# Reading a nanobody interface with YbeY

Target, the rRNA maturation RNase YbeY from Candidatus Shapirobacteria: MFSINVNFVDSRTMRRFNKKYRNLDKPTTVLTFYYGEDQVVKDTCLGEVFICLAQAKKQNLTVTKLIIHGFSNLLSQIPAAKLKST

Starting binder, a 122-residue nanobody: DVQLVESGGGSVQAGGSLRLSCAASGRGSNPLKVAWFRQAPGKEREFVVAILVLIGRTSYADSVKGRFTISVDNAKDTVYLQMNSLKPEDTAVYYCAAYVYRLRTGRLYLYWGLGTQVTVSS

The binder covers a target surface where Phe17, Tyr21, Phe33, Tyr35 and Phe50 lie among charged residues such as Arg22 and Glu48, with Val40 and Val41 on an adjoining loop. Numbering is sequential along each chain, not by an antibody scheme. Every structure and outcome here is computed, with no assay behind it.

Each trial mutates the parent, the best binder so far, and its mutations are kept only if they improve on it.

## CDR1, CDR2 and the target's aromatic surface

Trial 1 combines L32I, K33R, R57Y and G106A. Leu32 touches target Tyr21, Phe33 and Tyr35; Lys33 also meets Tyr35; Arg57 bonds to target Asn7 and Glu48; Gly106 has no stable partner. With these mutations, the binder is expected to bind less tightly. The pose shifts, Ile32 trades target Tyr35 for Phe50, and Arg33 takes over the Glu48 salt bridge. Leaving Tyr35 may contribute.

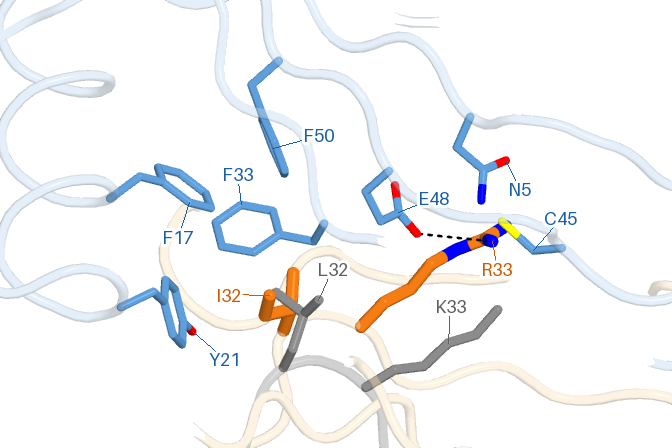
L32I and K33R near target Tyr21, Phe33 and Glu48, with old side chains gray, new ones orange and target residues blue. Throughout, dashed lines are the polar contacts of just the one model drawn; the text goes by what most predictions agree on, which may be fewer bonds.

Trial 2 makes L52R, where leucine rests against target Glu48 and Phe50. Should this change be made, predicted recognition deteriorates. Arg52 forms a salt bridge with Glu48 but leaves Phe50, and binder Leu32 loses target Tyr35. The long, charged side chain probably disturbs the packing around it.

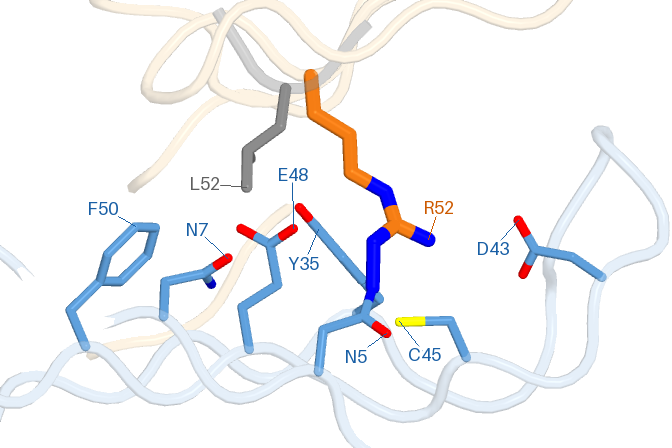
L52R with target Tyr35, Glu48 and Phe50.

Trial 3 brings N30P, L54F, Y99D and L103R. Asn30 touches target Tyr21; Leu54 meets Phe17, Lys20 and Tyr21; Tyr99 meets Tyr35 and Val41; Leu103 meets Arg22. In our computational screen, the set is predicted to weaken binding. The binder moves, Phe54 reaches target Phe33, and Asp99 finds no lasting partner. Losing the Tyr99 ring is one possible cause.

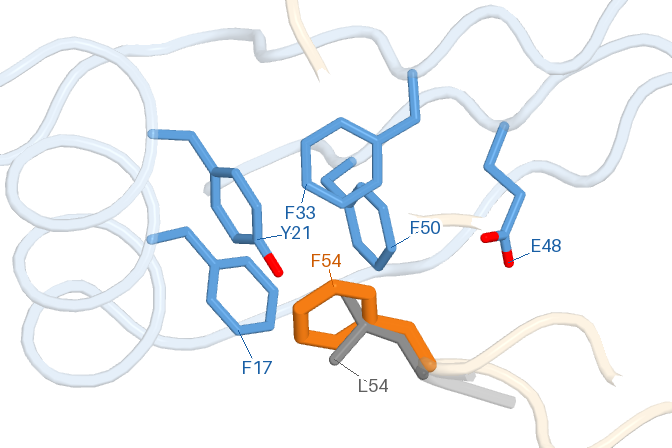
L54F near target Phe17, Tyr21 and Phe33, with the old binder laid onto the new pose.

## Around target Tyr35 and the valine loop

Trial 4 makes K33V, I55H, S59F and Y99F. Lys33 and Tyr99 share target Tyr35, Ile55 touches target Asn7, Phe17 and Phe50, and Ser59 grazes Asp43. In this model, the variant appears far worse at binding. It cannot be placed reliably on the target, so there are no contacts to explain why.

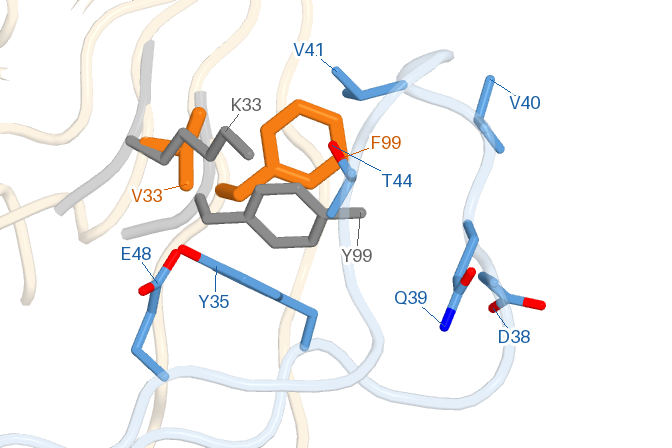
Y99F and K33V near target Tyr35, Asp38 and Val41, with the variant laid onto the parent's pose.

Trial 5 tries K33L, Y99V, G106F and L110Y, changing both of those Tyr35 partners, the free glycine, and a leucine resting on target Val40. Relative to the parent, the set seems to strongly disfavor complex formation in the model. Again no dependable pose emerges. Trials 4 and 5 both replace Lys33 and Tyr99, which casts suspicion on those changes without isolating either.

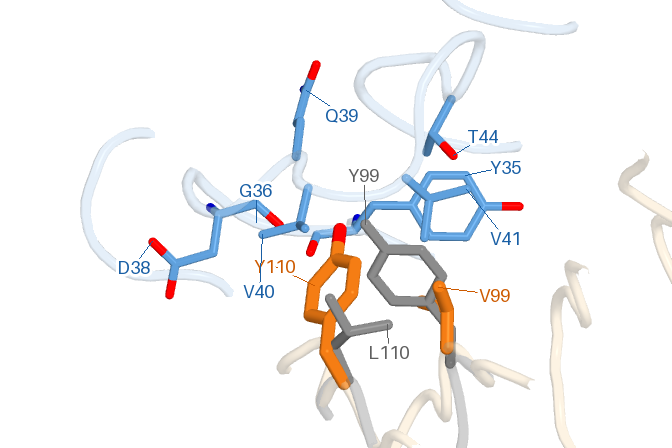
L110Y and Y99V near target Tyr35, Val40 and Val41, with the variant laid onto the parent's pose.

## Across the three binding loops

Trial 6 makes G106L alone, at a CDR3 position without a lasting target contact. When it is introduced, predicted binding is weakened. Leucine finds no partner either, so contacts do not explain this. Glycine may allow a backbone shape that larger residues resist.

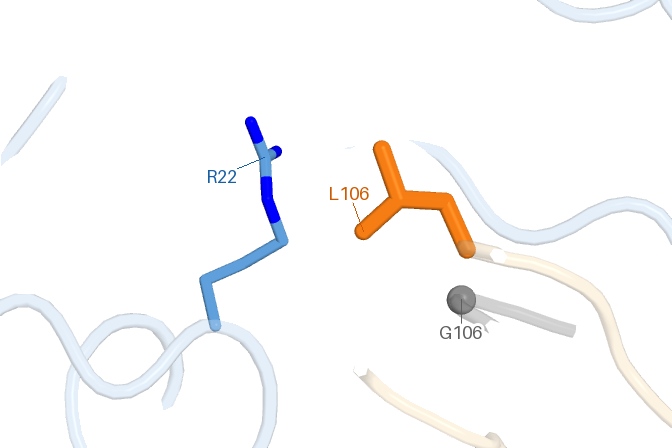
G106L with target Arg22.

Trial 7 tests R57L, replacing the arginine that hydrogen-bonds to target Asn7 and pairs with Glu48. With R57L, the binder is expected to bind about as tightly, and the parent stays. Leu57 only brushes Asn7. The lost bonds apparently add little, perhaps because water competes for these polar groups.

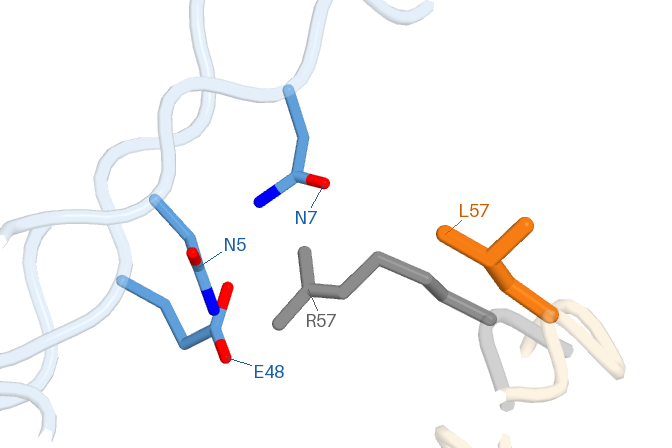
R57L with target Asn5, Asn7 and Glu48.

Trial 8 combines L32F, L54Y, R57F and S59N. Both leucines lie on the target's aromatic surface, sharing Tyr21; Arg57 holds its polar bonds, and Ser59 grazes target Asp43. Should these changes be made, modelled recognition deteriorates. Phe32 additionally reaches target Phe17, Glu48 and Phe50, while Tyr54 exchanges Phe17 for Arg16, and positions 57 and 59 disengage. Broader contact at one position need not rescue a whole set.

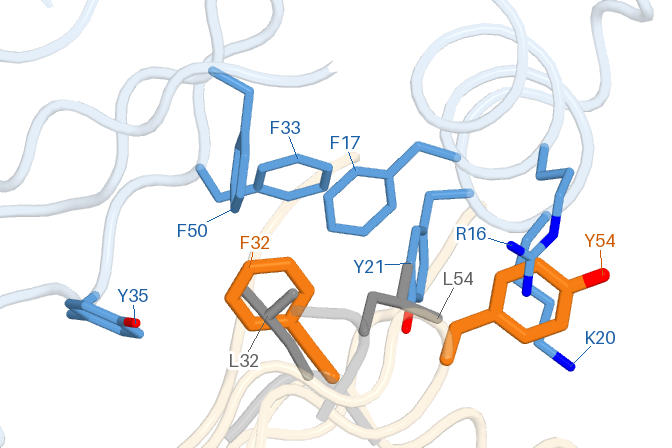
L32F and L54Y with target Arg16, Phe17, Tyr21 and Phe50.

Trial 9 isolates K33R, where lysine lies against target Tyr35. Our screen predicts essentially unchanged binding, so the mutation is not kept. Arg33 maintains the contact, probably because both residues offer the ring a long aliphatic stem.

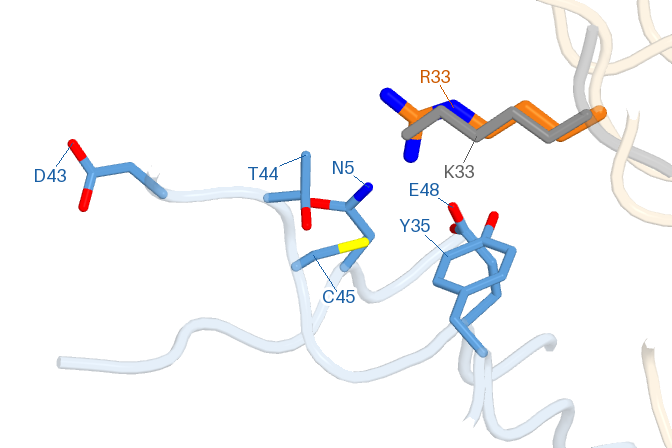
K33R with target Tyr35, Asp43 and Glu48.

## CDR3 and CDR2 on either side of target Phe33

Trial 10 makes L108G, removing a side chain that touches target Phe33 and Tyr35. In this model, the binder appears worse at binding. Gly108 makes a backbone hydrogen bond with target Tyr34, but that seemingly cannot replace leucine's hydrophobic cover over the rings.

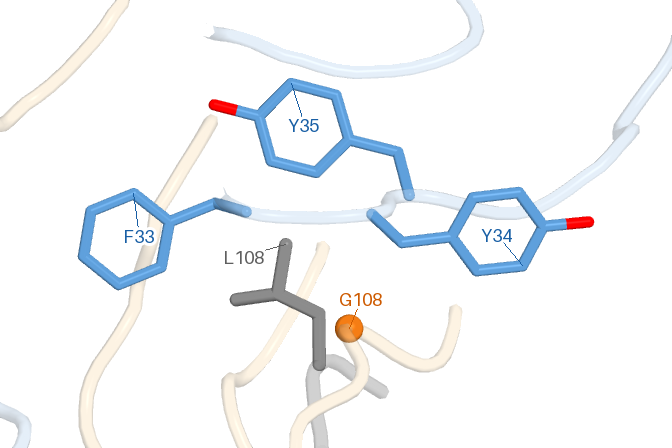
L108G with target Phe33, Tyr34 and Tyr35.

Trial 11 combines I55K, S59L, R107L and L108F. Ile55 and Leu108 both touch target aromatics, Ser59 grazes target Asp43, and Arg107 has no stable partner. Relative to the parent, the set is predicted to strongly disfavor complex formation. No trustworthy pose results. A charge beside target Phe17 and Phe50 could be costly, but that is conjecture.

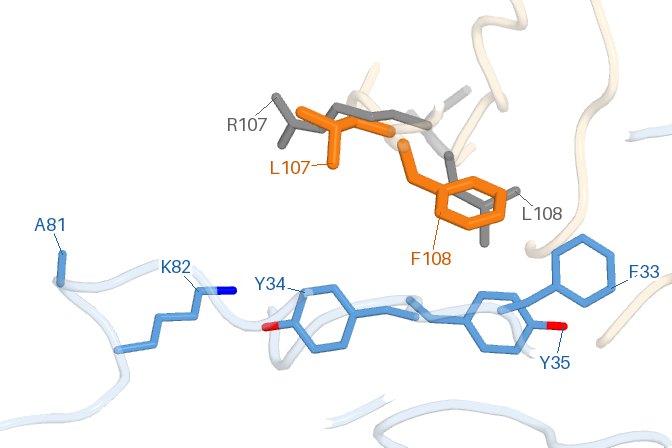
L108F and R107L with target Phe33, Tyr34 and Tyr35.

Trial 12 makes Y101K, where tyrosine contacts target Tyr21 and Phe33. When it is introduced, computed binding is weakened. Lys101 gives up that packing and finds no replacement. Its positive charge may also sit poorly near target Arg22.

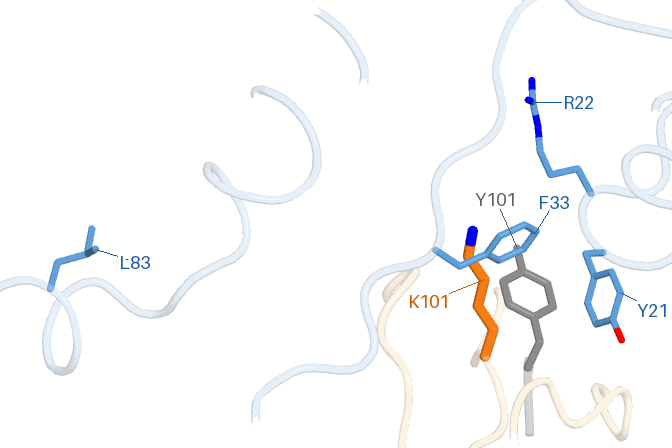
Y101K with target Tyr21, Arg22 and Phe33.

Trial 13 makes I55L, where isoleucine touches target Asn7, Phe17 and Phe50. With I55L, the binder is expected to bind more tightly, and this variant becomes the parent. Leucine has the same partners, so contacts alone give no explanation. Its different branching may simply fit better.

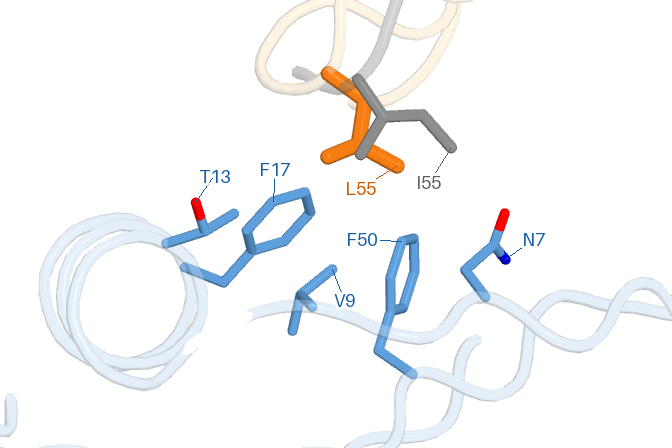
I55L with target Asn7, Phe17 and Phe50.

## CDR1 and CDR3 around target Tyr21 and Arg22

Trial 14 combines P31N, L32F, L55I and Y101D. Pro31's backbone bonds to target Tyr21, which Leu32 and Tyr101 also touch, along with Phe33; Leu55 meets target Asn7, Phe17 and Phe50. Should these changes be made, predicted recognition improves. This becomes the parent, with isoleucine back at 55.

Asn31 keeps the backbone bond, Phe32 extends to target Glu48 and Phe50, Ile55 retains only Phe17, and Asp101 forms a salt bridge with target Arg22. Binder Leu54 and Arg104 gain hydrogen bonds to target Arg16 and Lys20 respectively, while Leu52 loses Glu48 and Phe50. Plausibly Phe32 covers the rings while Asp101 supplies a complementary charge. No mutation earns individual credit here, and L32F also appeared in the weaker trial 8.

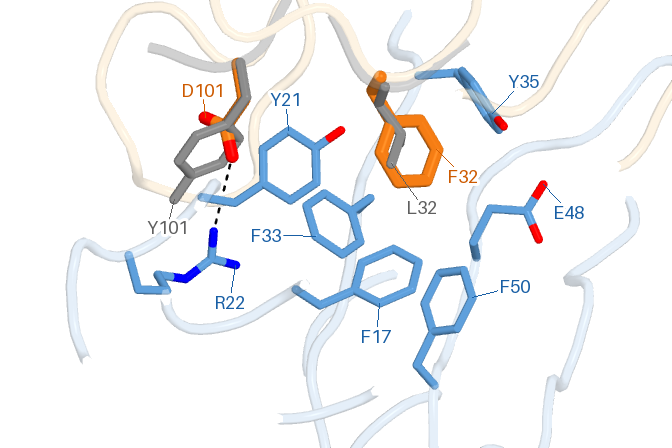
L32F and Y101D with target Tyr21, Arg22, Phe33 and Phe50.

Trial 15 makes F32L, K33R, D101Y and R102D. Phe32 spans the target's rings, Lys33 touches target Tyr35, Asp101 pairs with target Arg22, and Arg102 has no lasting partner. Our screen predicts much weaker binding. Tyr101 returns to target Tyr21 and Phe33 without the salt bridge, and Leu32 falls short of Glu48. The reversions may be responsible, though R102D cannot be excluded.

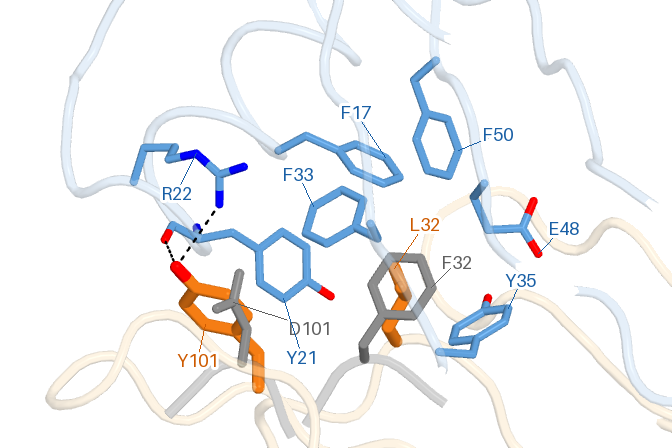
F32L and D101Y with target Tyr21, Arg22, Phe33 and Glu48.

Trial 16 tests F32M alone, replacing the ring that touches target Tyr21, Phe33, Tyr35, Glu48 and Phe50. In this model, the binder appears worse at binding. Met32 keeps those partners except Tyr35. In this parent, a broad, rigid ring probably fills the space better than a flexible chain.

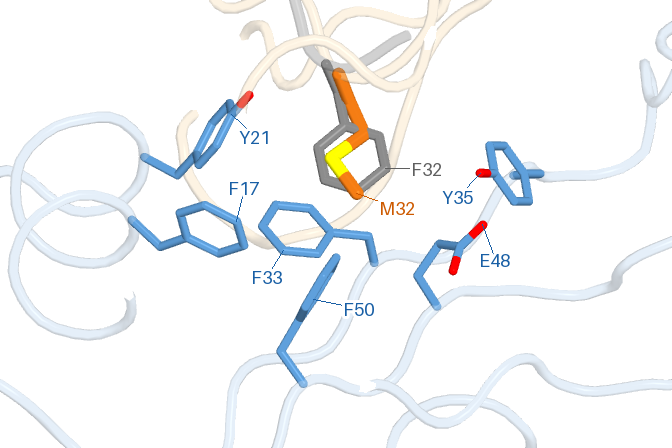
F32M with target Tyr21, Phe33, Tyr35 and Phe50.

## The target loop around Asp38

Trial 17 combines F32L, K33R, R57I and Y99K. Phe32, Lys33 and Tyr99 all touch target Tyr35; Tyr99 also bonds to the backbone of target Asp38 and Val40, and Arg57 bonds to Asn7. Relative to the parent, the set seems to strongly disfavor complex formation in the model. The pose shifts, Leu32 disengages, and Arg33 and Lys99 both pair with Asp38. Those salt bridges apparently cannot offset the lost aromatic packing.

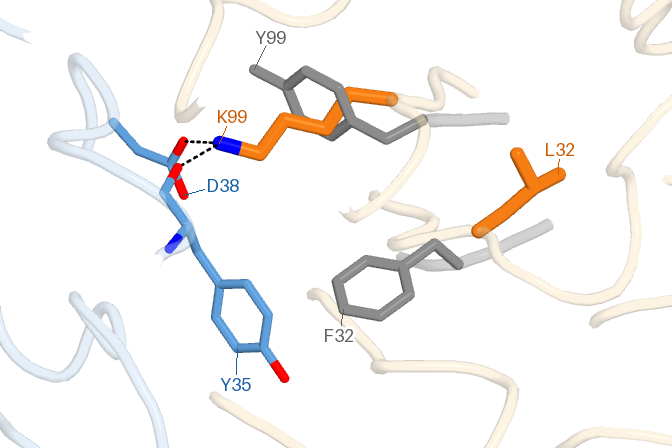
F32L and Y99K near target Tyr35 and Asp38, with the old binder laid onto the new pose.

Trial 18 makes Y99R, R104K, G106P and L110Y. Tyr99 and Leu110 hold the target's Asp38–Val40 stretch, Arg104 engages target Lys20 and Tyr21, and Gly106 now shares a backbone hydrogen bond with target Tyr34. When these mutations are introduced, predicted binding is greatly weakened. Arg99 and Tyr110 bond to Asp38, but Lys104 disengages, Pro106 loses the backbone bond, and binder Phe32 leaves target Tyr21 and Phe33 as the pose moves. As in trial 17, a new positive charge may draw the binder toward Asp38.

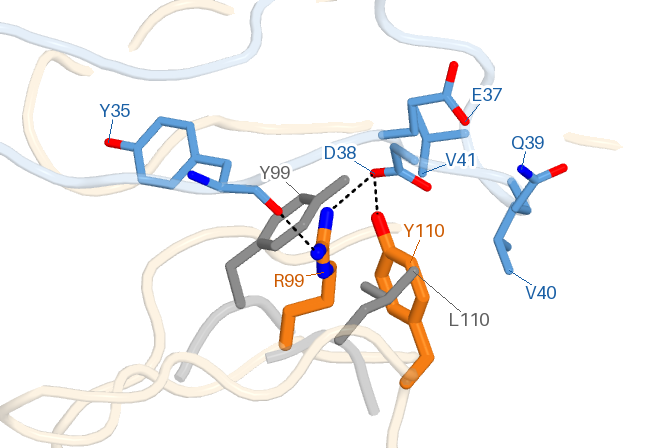
Y99R and L110Y with target Tyr35, Asp38, Val40 and Val41.

## What the target wants from a binder

The best design comes from trial 14 and differs from the start by P31N, L32F and Y101D. Its interface is modelled confidently, and it is predicted to bind far better than the starting binder.

Final sequence: DVQLVESGGGSVQAGGSLRLSCAASGRGSNNFKVAWFRQAPGKEREFVVAILVLIGRTSYADSVKGRFTISVDNAKDTVYLQMNSLKPEDTAVYYCAAYVDRLRTGRLYLYWGLGTQVTVSS

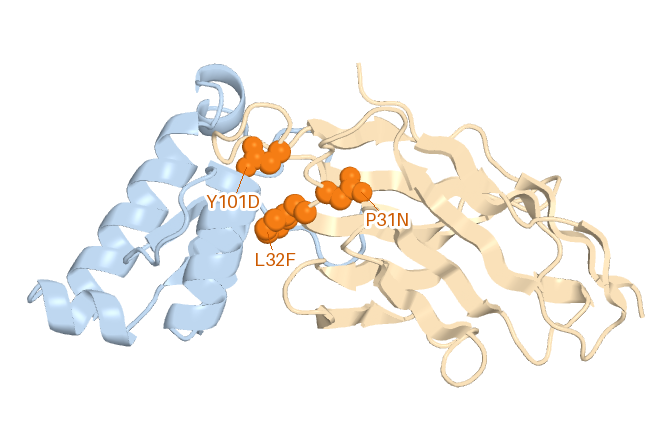
The final complex, with the target pale blue, the binder pale orange and side chains that differ from the start as orange spheres.

The predictions favor hydrophobic cover over target Phe17, Tyr21, Phe33, Tyr35 and Phe50. On the binder, that means phenylalanine at 32 in the final context, leucine at 54 and 108, and leucine or isoleucine at 55. Position 33 accepts lysine or arginine against target Tyr35. Tyr99, Leu110 and framework Phe37, Phe47 and Trp112 hold the target's valine loop. Every variant replacing Tyr99 fares worse, though always alongside other mutations.

At the edges, the favored design places Asp101 opposite target Arg22, Arg104 against target Lys20 and Tyr21, and Gly106 along the Tyr34 backbone. Binder position 57 tolerates leucine, at least in the starting design.

The predictions disfavor arginine at 52, lysine at 101, a bulky residue at 106 and removal of the Leu108 side chain. Above all, they argue against giving up packing on the target's rings to gain a salt bridge with its Asp38 or Glu48.